Interviewer: A serine at the start of a helix, just after an aspartate, marks this site on our target, an anti-sigma factor antagonist from uncultured Jatrophihabitans sp.

The target sequence is: MTTGEESTLTVTERHDGRGSCELCLVGDVDLSSLPVLNEHVEQVLTTSPRAVGFDLSSVGFMDSSGIGVLLQVAESVATVALVNPSPPVRRLVELSGLTTVLPITDTSVVPPVSPVSPVSPVSPVSPVTS

The starting minibinder is: SEYFRYYFPVITRDGKITEELFEKGYEDAERFIKYLRRILRKEGYSDDISVDYEIIETDDGLLIIEIDAYAEKR

The two are predicted to dock like this:
């Protein structure tokens, strides 16, 4: 029996500087962790973003309080997306009929930055294209 | 008029259906209806959106909020 340990939630943010934000959630979303999520959401909403993505791939559990925060954001911004929700979260959203207001996607709203620098002078026959 | 139906599971970590879970369900239903009205108004539906809900226990041990919304496009 492992009950009794307090759940934790880590939230990180990515901004593209063009009105899009992605919140990456790791852990569980429930009443005990909701203040952490709300703090980040409130800060993000003060910037008046046009689009907000939630990366839910590392969320092992979400209850109705978590869904409520997602709906608050959906009401406040033009575009919301649930990015790669974990299987239990995906099932929760799909069974609820909420995918029309909380769309699920496999594509990040603000993808992680990857260092990509061709070190080789061999960009062989790579014409500049439009 | 158009009709929308939403299902919202009320889930606790331990999965037990208790009187407290039903009360949480009623609170969540009112909150979700508030947000859904605003979202539907953004989508061009009239201000007079009729919404009802029911809390249902499934055979699988889930507590479900069933929300029915009836709305007119403006």
């Amino acid at each position: 029996m492992t009950t009794g340990e307090e759940s934790t939630l880590t939230v990180t943010e990515r901004h593209d500087g063009r009105g899009s934000c992605e919140l990456c959630l790791v852990g569980d979303v429930d009443l005990s962790s909701l203040p952490v999520l709300n703090e980040h959401v409130e800060q993000v909403l003060t910037t008046s973003p046009r689009a907000v993505g939630f990366d839910l791939s590392s969320v092992g559990f979400m209850d109705s309080s978590g869904i409520g925060v997602l709906l608050q954001v959906a009401e406040s911004v033009a575009t919301v997306a649930l990015v790669n929700p974990s299987p239990p979260v995906r099932r929760l959203v799909e069974l609820s009929g909420l995918t029309t207001v909380l769309p699920i996607t496999d594509t990040s709203v603000v993808p992680p930055v990857s260092p990509v620098s061709p070190v080789s002078p061999v960009s062989p026959v790579s014409p500049v294209t439009s | 008029s158009e009709y929308f139906r939403y299902y919202f599971p009320v889930i606790t970590r331990d999965g037990k259906i208790t009187e407290e879970l039903f009360e949480k369900g009623y609170e969540d239903a009112e909150r979700f209806i508030k947000y859904l009205r605003r979202i539907l108004r953004k989508e061009g539906y009239s201000d007079d959106i009729s919404v009802d809900y029911e809390i249902i226990e499934t055979d699988d041990g889930l507590l479900i909020i069933e929300i029915d919304a009836y709305a007119e496009k403006r």

Designer: All structures and outcomes here are computed rather than measured, with each swap's effect inferred from a modelled interface. Every variant is compared with the parent sequence, the best design up to that point.

Interviewer: Tell me if the binder swaps Asp28Glu + Lys42Tyr compromise binding.

Designer: Yes, predicted binding is compromised, so the parent sequence stays. On the binder's helix, Asp28 hydrogen-bonds to target Ser64, and Lys42 to the backbone of target Ala74 and Val77. Glutamate lengthens one side chain and tyrosine removes the other's amine, but the variant has no reliable placement, leaving the cause unclear.

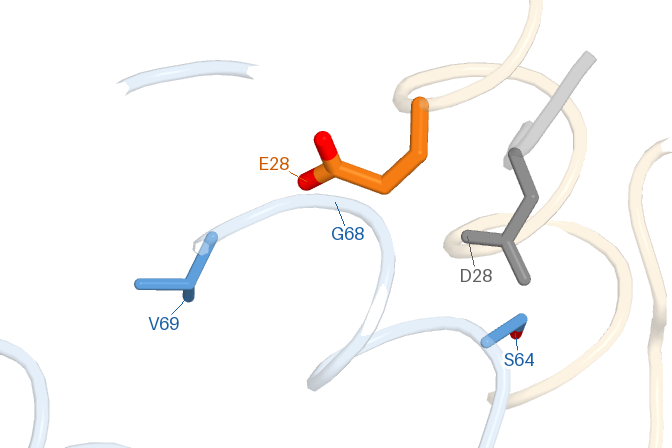
Asp28Glu, with the old side chain gray, the new one orange, and target Ser64, Gly68 and Val69 blue. Each close-up shows one of several predicted models, with close polar atoms joined by dashes; only those that persist from model to model count as bonds in the text.

Interviewer: True or false: Phe32Asn + Glu43Asn binds less tightly than the parent sequence.

Designer: False; it is predicted to bind more tightly, and both swaps carry forward. Binder Phe32 lies against target Ser64, Ile67, Gly68 and Leu71, whereas the smaller, polar asparagine keeps only Leu71. Position 43 makes no lasting contact either way, so the contacts don't explain the gain.

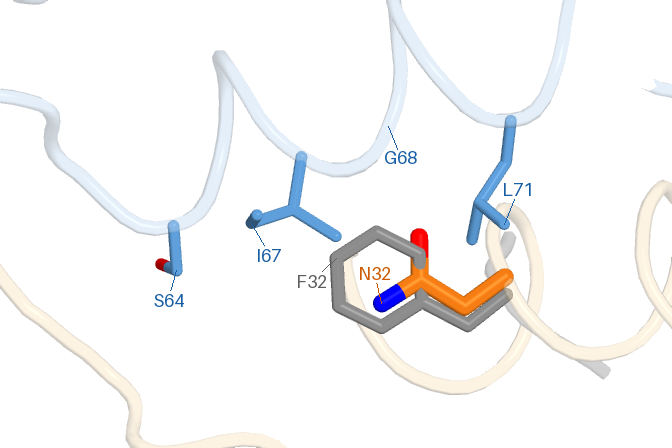
Phe32Asn beside target Ser64, Ile67, Gly68 and Leu71.

Interviewer: Does Ile39Val + Lys42Arg impair binding?

Designer: Yes, predicted binding is severely impaired, and both are dropped. Binder Ile39 nestles against target Ala74, Glu75 and Val101, beside Lys42's bonds to the target backbone. Valine may underfill that space, or arginine's broader tip may fit poorly, but the modelled arrangement is too uncertain to tell.

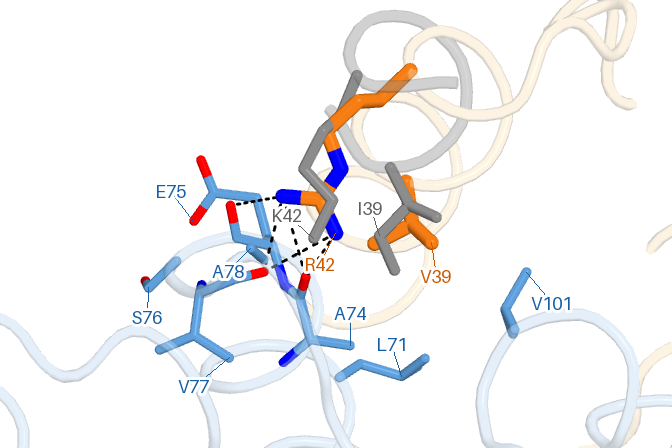
Ile39Val + Lys42Arg near target Ala74, Glu75, Val77 and Val101.

Interviewer: Tell me if Tyr35Leu + Lys42Trp compromises binding.

Designer: Yes, greatly, in the prediction, so neither stays. Binder Tyr35 covers target Leu71, Gln72 and Glu75. Leucine offers less surface, while tryptophan replaces Lys42's flexible, charged chain with bulky rings. No dependable complex emerges to show which matters.

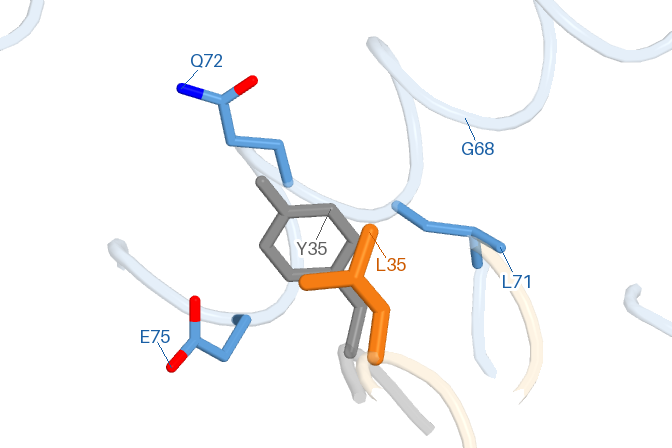
Tyr35Leu beside target Gly68, Leu71, Gln72 and Glu75.

Interviewer: True or false: Phe8Leu + Lys24Arg binds less tightly than the parent sequence.

Designer: False; modelled binding is tighter, and this becomes the parent sequence. On the binder's first strand, Leu8 keeps phenylalanine's hydrophobic contacts with target Ile67 and Leu98 but gives up Leu71. Helix position 24 trades a hydrogen bond to target Ser65 for packing against Leu31. Either swap could be responsible.

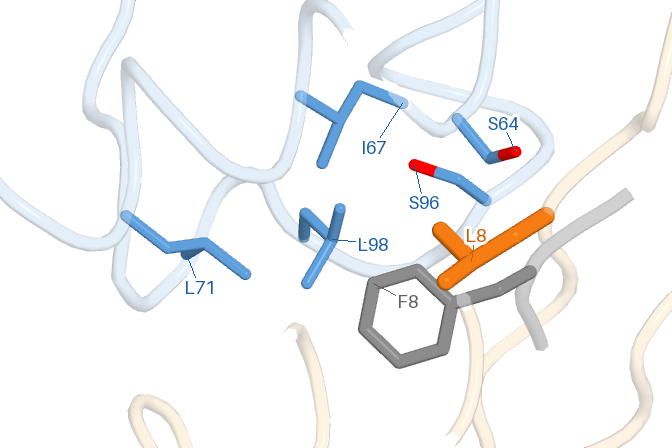
Phe8Leu among target Ile67, Leu71 and Leu98.

Interviewer: Does Tyr6Phe + Leu40Tyr + Arg41Ile + Leu62Thr impair binding?

Designer: No, it greatly improves predicted binding, and all four carry forward. Binder Phe6 rests on target Gly97 and Leu98 as tyrosine does, suggesting the hydroxyl is unnecessary. The longer Tyr40 reaches target Val101, where leucine has no consistent contact. Binder positions 41 and 62 remain outside the interface. The added hydrophobic contact plausibly helps, but its effect isn't isolated.

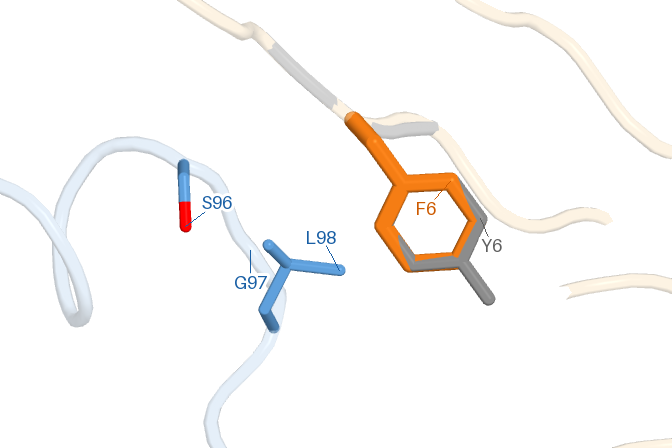
Tyr6Phe beside target Ser96, Gly97 and Leu98.

Interviewer: Tell me if Arg24Thr + Asp28Gly compromises binding.

Designer: Yes, predicted binding falls sharply, and the parent sequence stands. Threonine only grazes target Leu31, which arginine lies against. Glycine loses binder Asp28's hydrogen bond to target Ser64 and its packing there and at Ser65, and may also loosen the helix. Binder Pro9 loses a backbone hydrogen bond to Ser64 too.

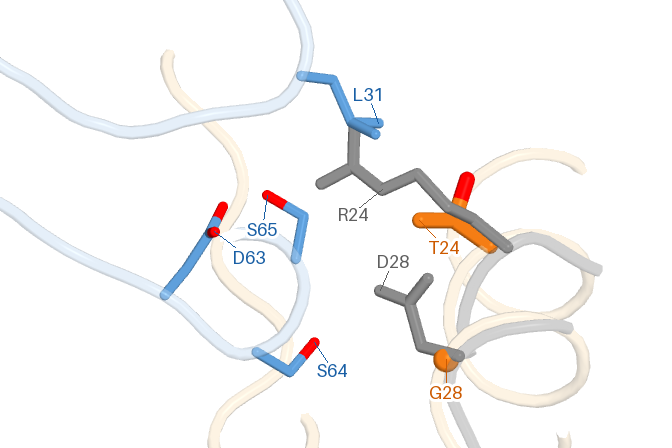
Arg24Thr + Asp28Gly near target Leu31, Asp63, Ser64 and Ser65.

Interviewer: True or false: Thr12Ser + Ala69Met binds less tightly than the parent sequence.

Designer: False; it is expected to bind more tightly, and both are kept. Binder position 12 sits in a loop and 69 on the third strand, neither steadily touching the target before or after. An effect on the binder's own fold is possible, but the contacts offer no explanation.

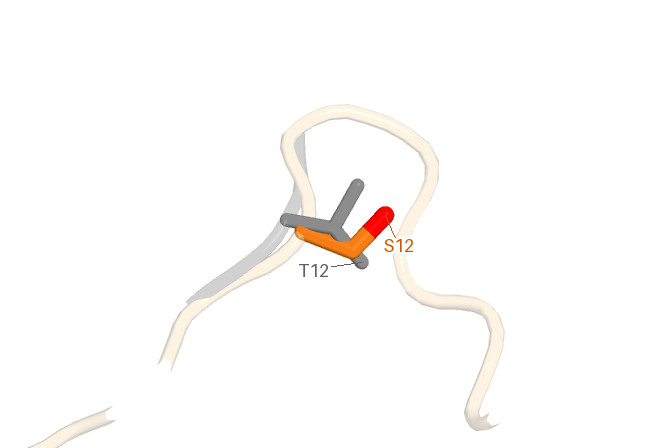
Thr12Ser, with no target residue near enough to draw.

Interviewer: Does Arg24Ile + Asn32Gln impair binding?

Designer: Yes, computed binding is far weaker, so both are discarded. Isoleucine still meets target Leu31 but cannot form Arg24's salt bridge with target Asp63. The longer glutamine keeps target Leu71 but moves its hydrogen bond from the backbone of Gly68 to that of Ser64. Binder Ile11 also leaves Asp63, and binder Asp28 loses its bond to the backbone of target Ser65, suggesting a disturbed polar network.

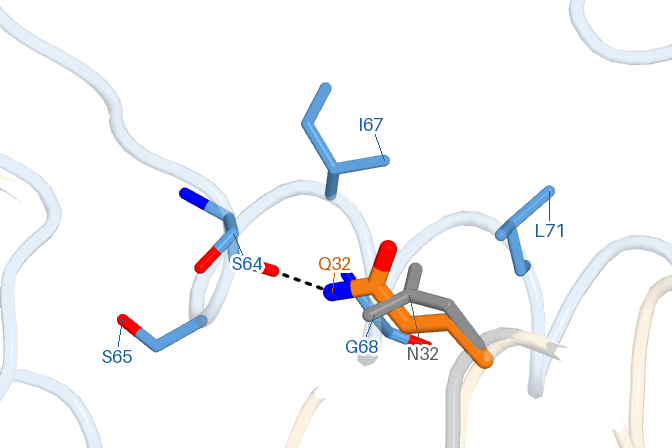
Asn32Gln beside target Ser64, Gly68 and Leu71.

Interviewer: Tell me if Tyr35Leu + Thr58Glu compromises binding.

Designer: No, predicted binding is intact, though without a gain the parent sequence stays. Leucine holds target Leu71 and Gln72 but misses Glu75, and binder position 58 stays clear of the target. Binder Arg24's contact with Leu31 and Asp28's bond to the Ser65 backbone also lapse. This tolerance points toward Lys42Trp in the earlier pairing, although the background differs.

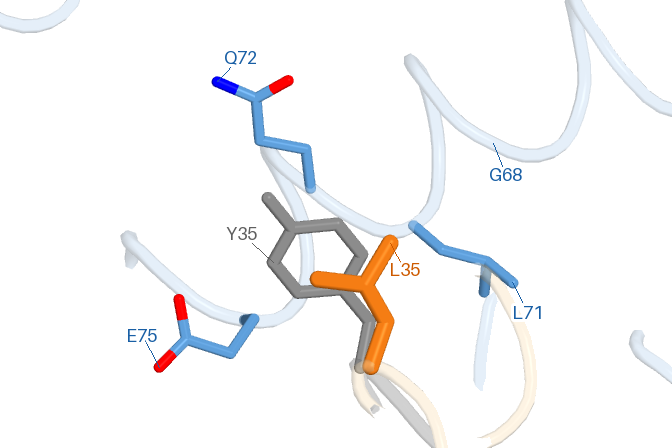
Tyr35Leu with target Leu71, Gln72 and Glu75.

Interviewer: True or false: Phe6Ala + Leu8Lys binds less tightly than the parent sequence.

Designer: True, far less tightly by prediction, so neither is kept. Alanine loses the ring's packing on target Gly97 and Leu98, retaining only glancing contact. Lysine loses Leu8's light touches around target Ile67 and Leu98, a greasy patch that probably disfavors charge. Binder Leu36 now reaches Leu98, but binder Pro9, Ile11 and Asp28 lose contacts at target Asp63 and Ser64.

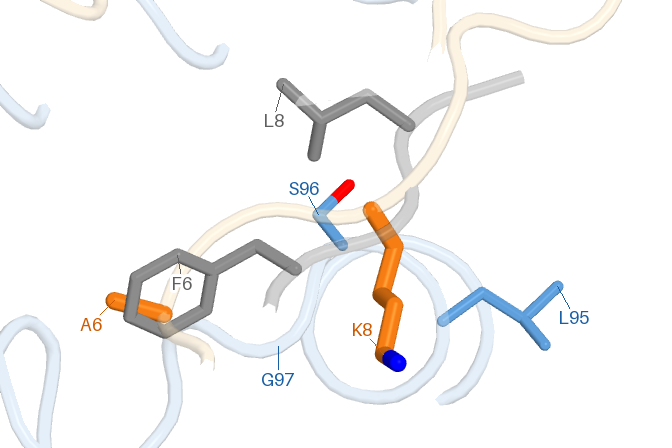
Phe6Ala + Leu8Lys near target Leu95, Ser96 and Gly97, with the old binder overlaid on the new pose.

Interviewer: Does Tyr35Leu + Ser50Asp impair binding?

Designer: No; modelled binding is about the same, and the parent sequence remains. Here leucine meets target Leu71, Gln72 and Glu75 just as tyrosine does, again suggesting the ring is optional. Position 50, on the binder's second strand, stays off the interface. Binder Asp28 and Asn32 lose their hydrogen bonds to the target backbone without evident cost.

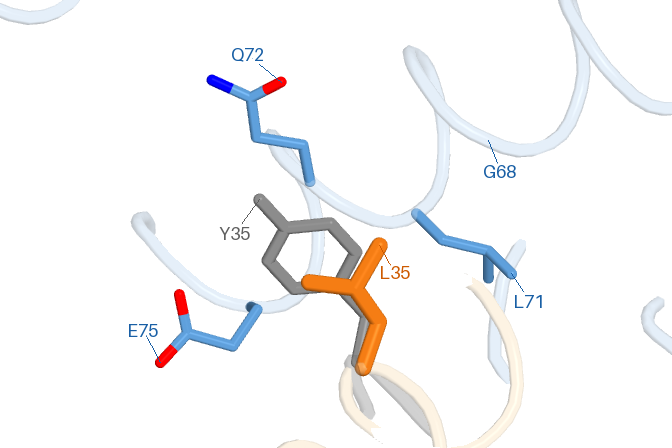
Tyr35Leu alongside target Gly68, Leu71, Gln72 and Glu75.

Interviewer: Tell me if Arg5Lys + Ile65Pro compromises binding.

Designer: Yes, predicted binding suffers badly, and both are dropped. Binder Arg5 only brushes target Ser96 and Gly97, and binder Ile65 only brushes Ser64. Those touches vanish, as does Ile11's with target Asp63, while binder Tyr7 gains a hydrogen bond to Ser96. These small shifts hardly explain the loss; proline, lacking a backbone amide hydrogen, may disrupt the binder's third strand.

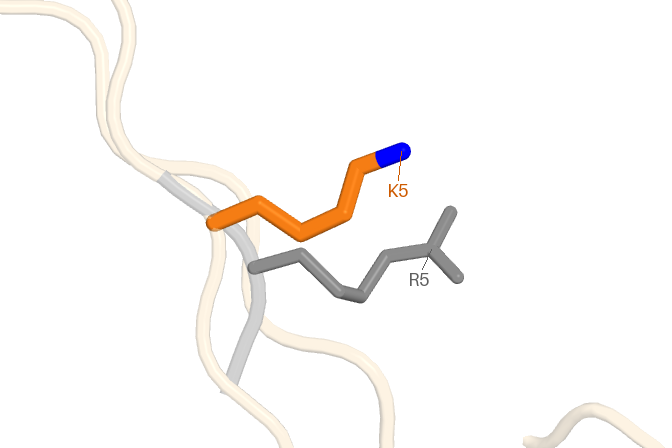
Arg5Lys, with no target residue close enough to appear.

Interviewer: True or false: Tyr7Met + Arg13Ala binds less tightly than the parent sequence.

Designer: False; predicted binding is roughly equal, and the parent sequence is retained. Binder position 7 bonds to target Ser96 through its backbone, which methionine also provides. Alanine removes the salt bridges from binder loop residue Arg13 to target Asp28 and Asp30. They seem dispensable, though binder Leu8's closer packing against target Leu98 could compensate.

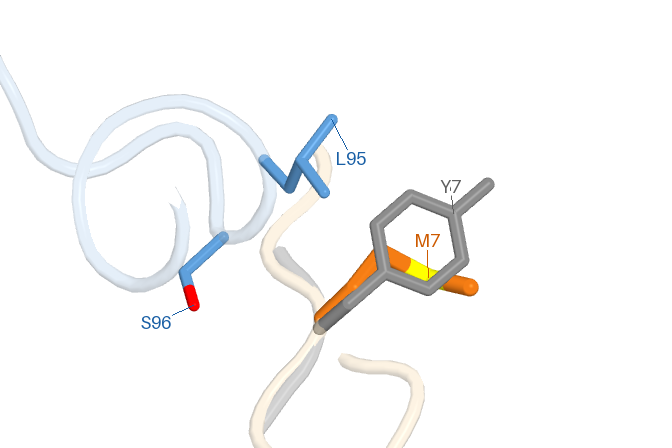
Tyr7Met beside target Leu95 and Ser96.

Interviewer: Does Leu8Phe + Val10Leu impair binding?

Designer: Yes, it is predicted to impair binding heavily, so neither stays. Phenylalanine presses against target Ser64, Ile67, Leu71 and Leu98, in place of leucine's light contacts, while binder position 10 loses its faint touch on Ser64. Binder Asp28 loses packing on Ser64, and both it and Asn32 lose bonds to the target backbone. The added bulk may be wedging the binder's helix out of position.

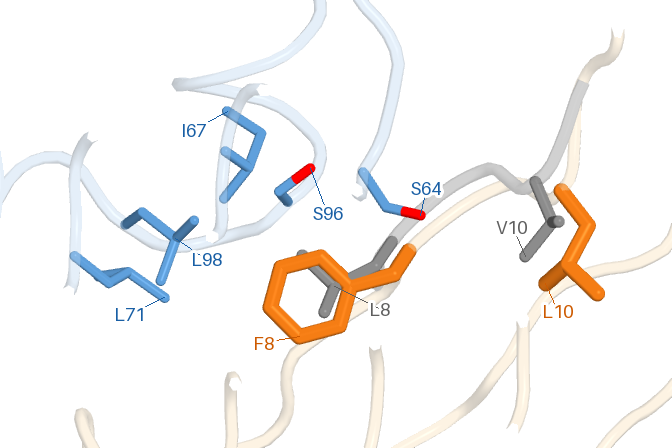
Leu8Phe + Val10Leu near target Ser64, Ile67, Leu71 and Leu98.

Interviewer: Tell me if Phe6Glu + Pro9Leu + Ile11Phe + Arg24Phe compromises binding.

Designer: Yes, computed binding is far weaker, and all are discarded. Glu6 leaves target Gly97 and puts a charge against Leu98. Leu9 keeps target Leu92 but loses proline's backbone hydrogen bonds with Ser64. Phe11 keeps target Asp63 but loses Phe61, and Phe24 keeps Leu31 without the Asp63 salt bridge. Binder Tyr7's extra contact with Ser96 apparently cannot offset all this, and no single swap can be blamed.

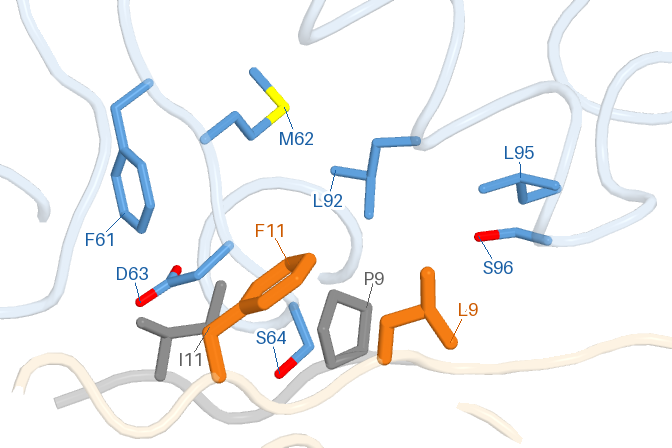
Pro9Leu + Ile11Phe near target Phe61, Asp63, Ser64 and Leu92.

Interviewer: True or false: Arg24Lys + Arg38Ile binds less tightly than the parent sequence.

Designer: False; expected binding is roughly equal, leaving the parent sequence in place. Lysine gives up target Leu31 but preserves the Asp63 salt bridge, suggesting charge matters more than that packing. Ile38 leans on target Glu75 as arginine does. Binder Asp28 gains a hydrogen bond to target Ser65, while Lys42 loses those to target Ala74 and Val77.

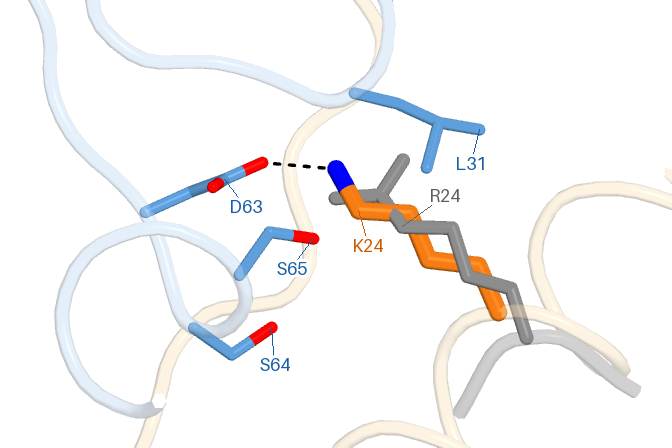
Arg24Lys beside target Leu31, Asp63, Ser64 and Ser65.

Interviewer: Which design comes out best overall?

Designer: The one carrying Tyr6Phe + Phe8Leu + Thr12Ser + Lys24Arg + Phe32Asn + Leu40Tyr + Arg41Ile + Glu43Asn + Leu62Thr + Ala69Met. It is predicted to bind far better than the start, with a confidently modelled interface.

Its sequence is: SEYFRFYLPVISRDGKITEELFERGYEDAERNIKYLRRIYIKNGYSDDISVDYEIIETDDGTLIIEIDMYAEKR

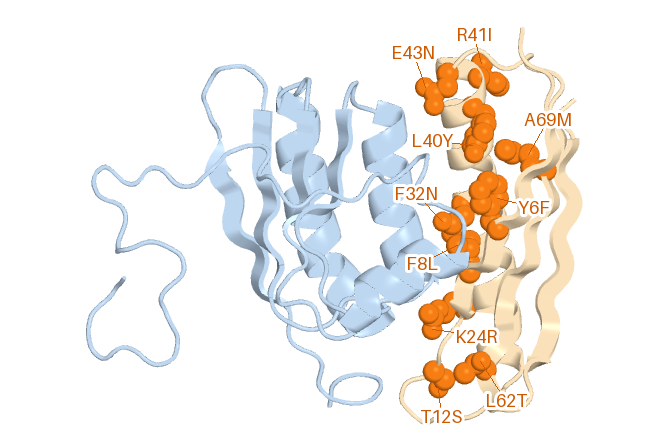
The final complex, with the target pale blue, the binder pale orange, and side chains that differ from the start as orange spheres.

Interviewer: What does this target want from a binder?

Designer: The predictions favor polar contacts around target Asp63 and Ser64, flanked by hydrophobic packing. Because the swaps come in groups, each position's preference is an inference. On the binder's helix, they favor a positive side chain at 24 for Asp63, aspartate at 28 for Ser64 and Ser65, and compact asparagine at 32 for the Gly68 backbone. Further along, binder Leu36, Ile39 and Tyr40 cover target Leu71 and Val101. Lysine is the safest choice at 42, since every variant replacing it fares worse, although its hydrogen bonds alone don't explain why.

Along the binder's first strand and the adjoining loop, they favor an aromatic ring at 6 over target Gly97 and Leu98, a modest hydrophobic side chain at 8, Pro9 against Leu92, and Ile11 against Phe61. The backbone at binder positions 7 and 9 bonds to target Ser96 and Ser64, respectively.

Binder side chains 7, 13, 35 and 38 appear to allow some latitude. The predictions argue against charge at 6 or 8, added bulk at 8 and 10 together, uncharged replacements at 24, glycine at 28, and proline within the third strand.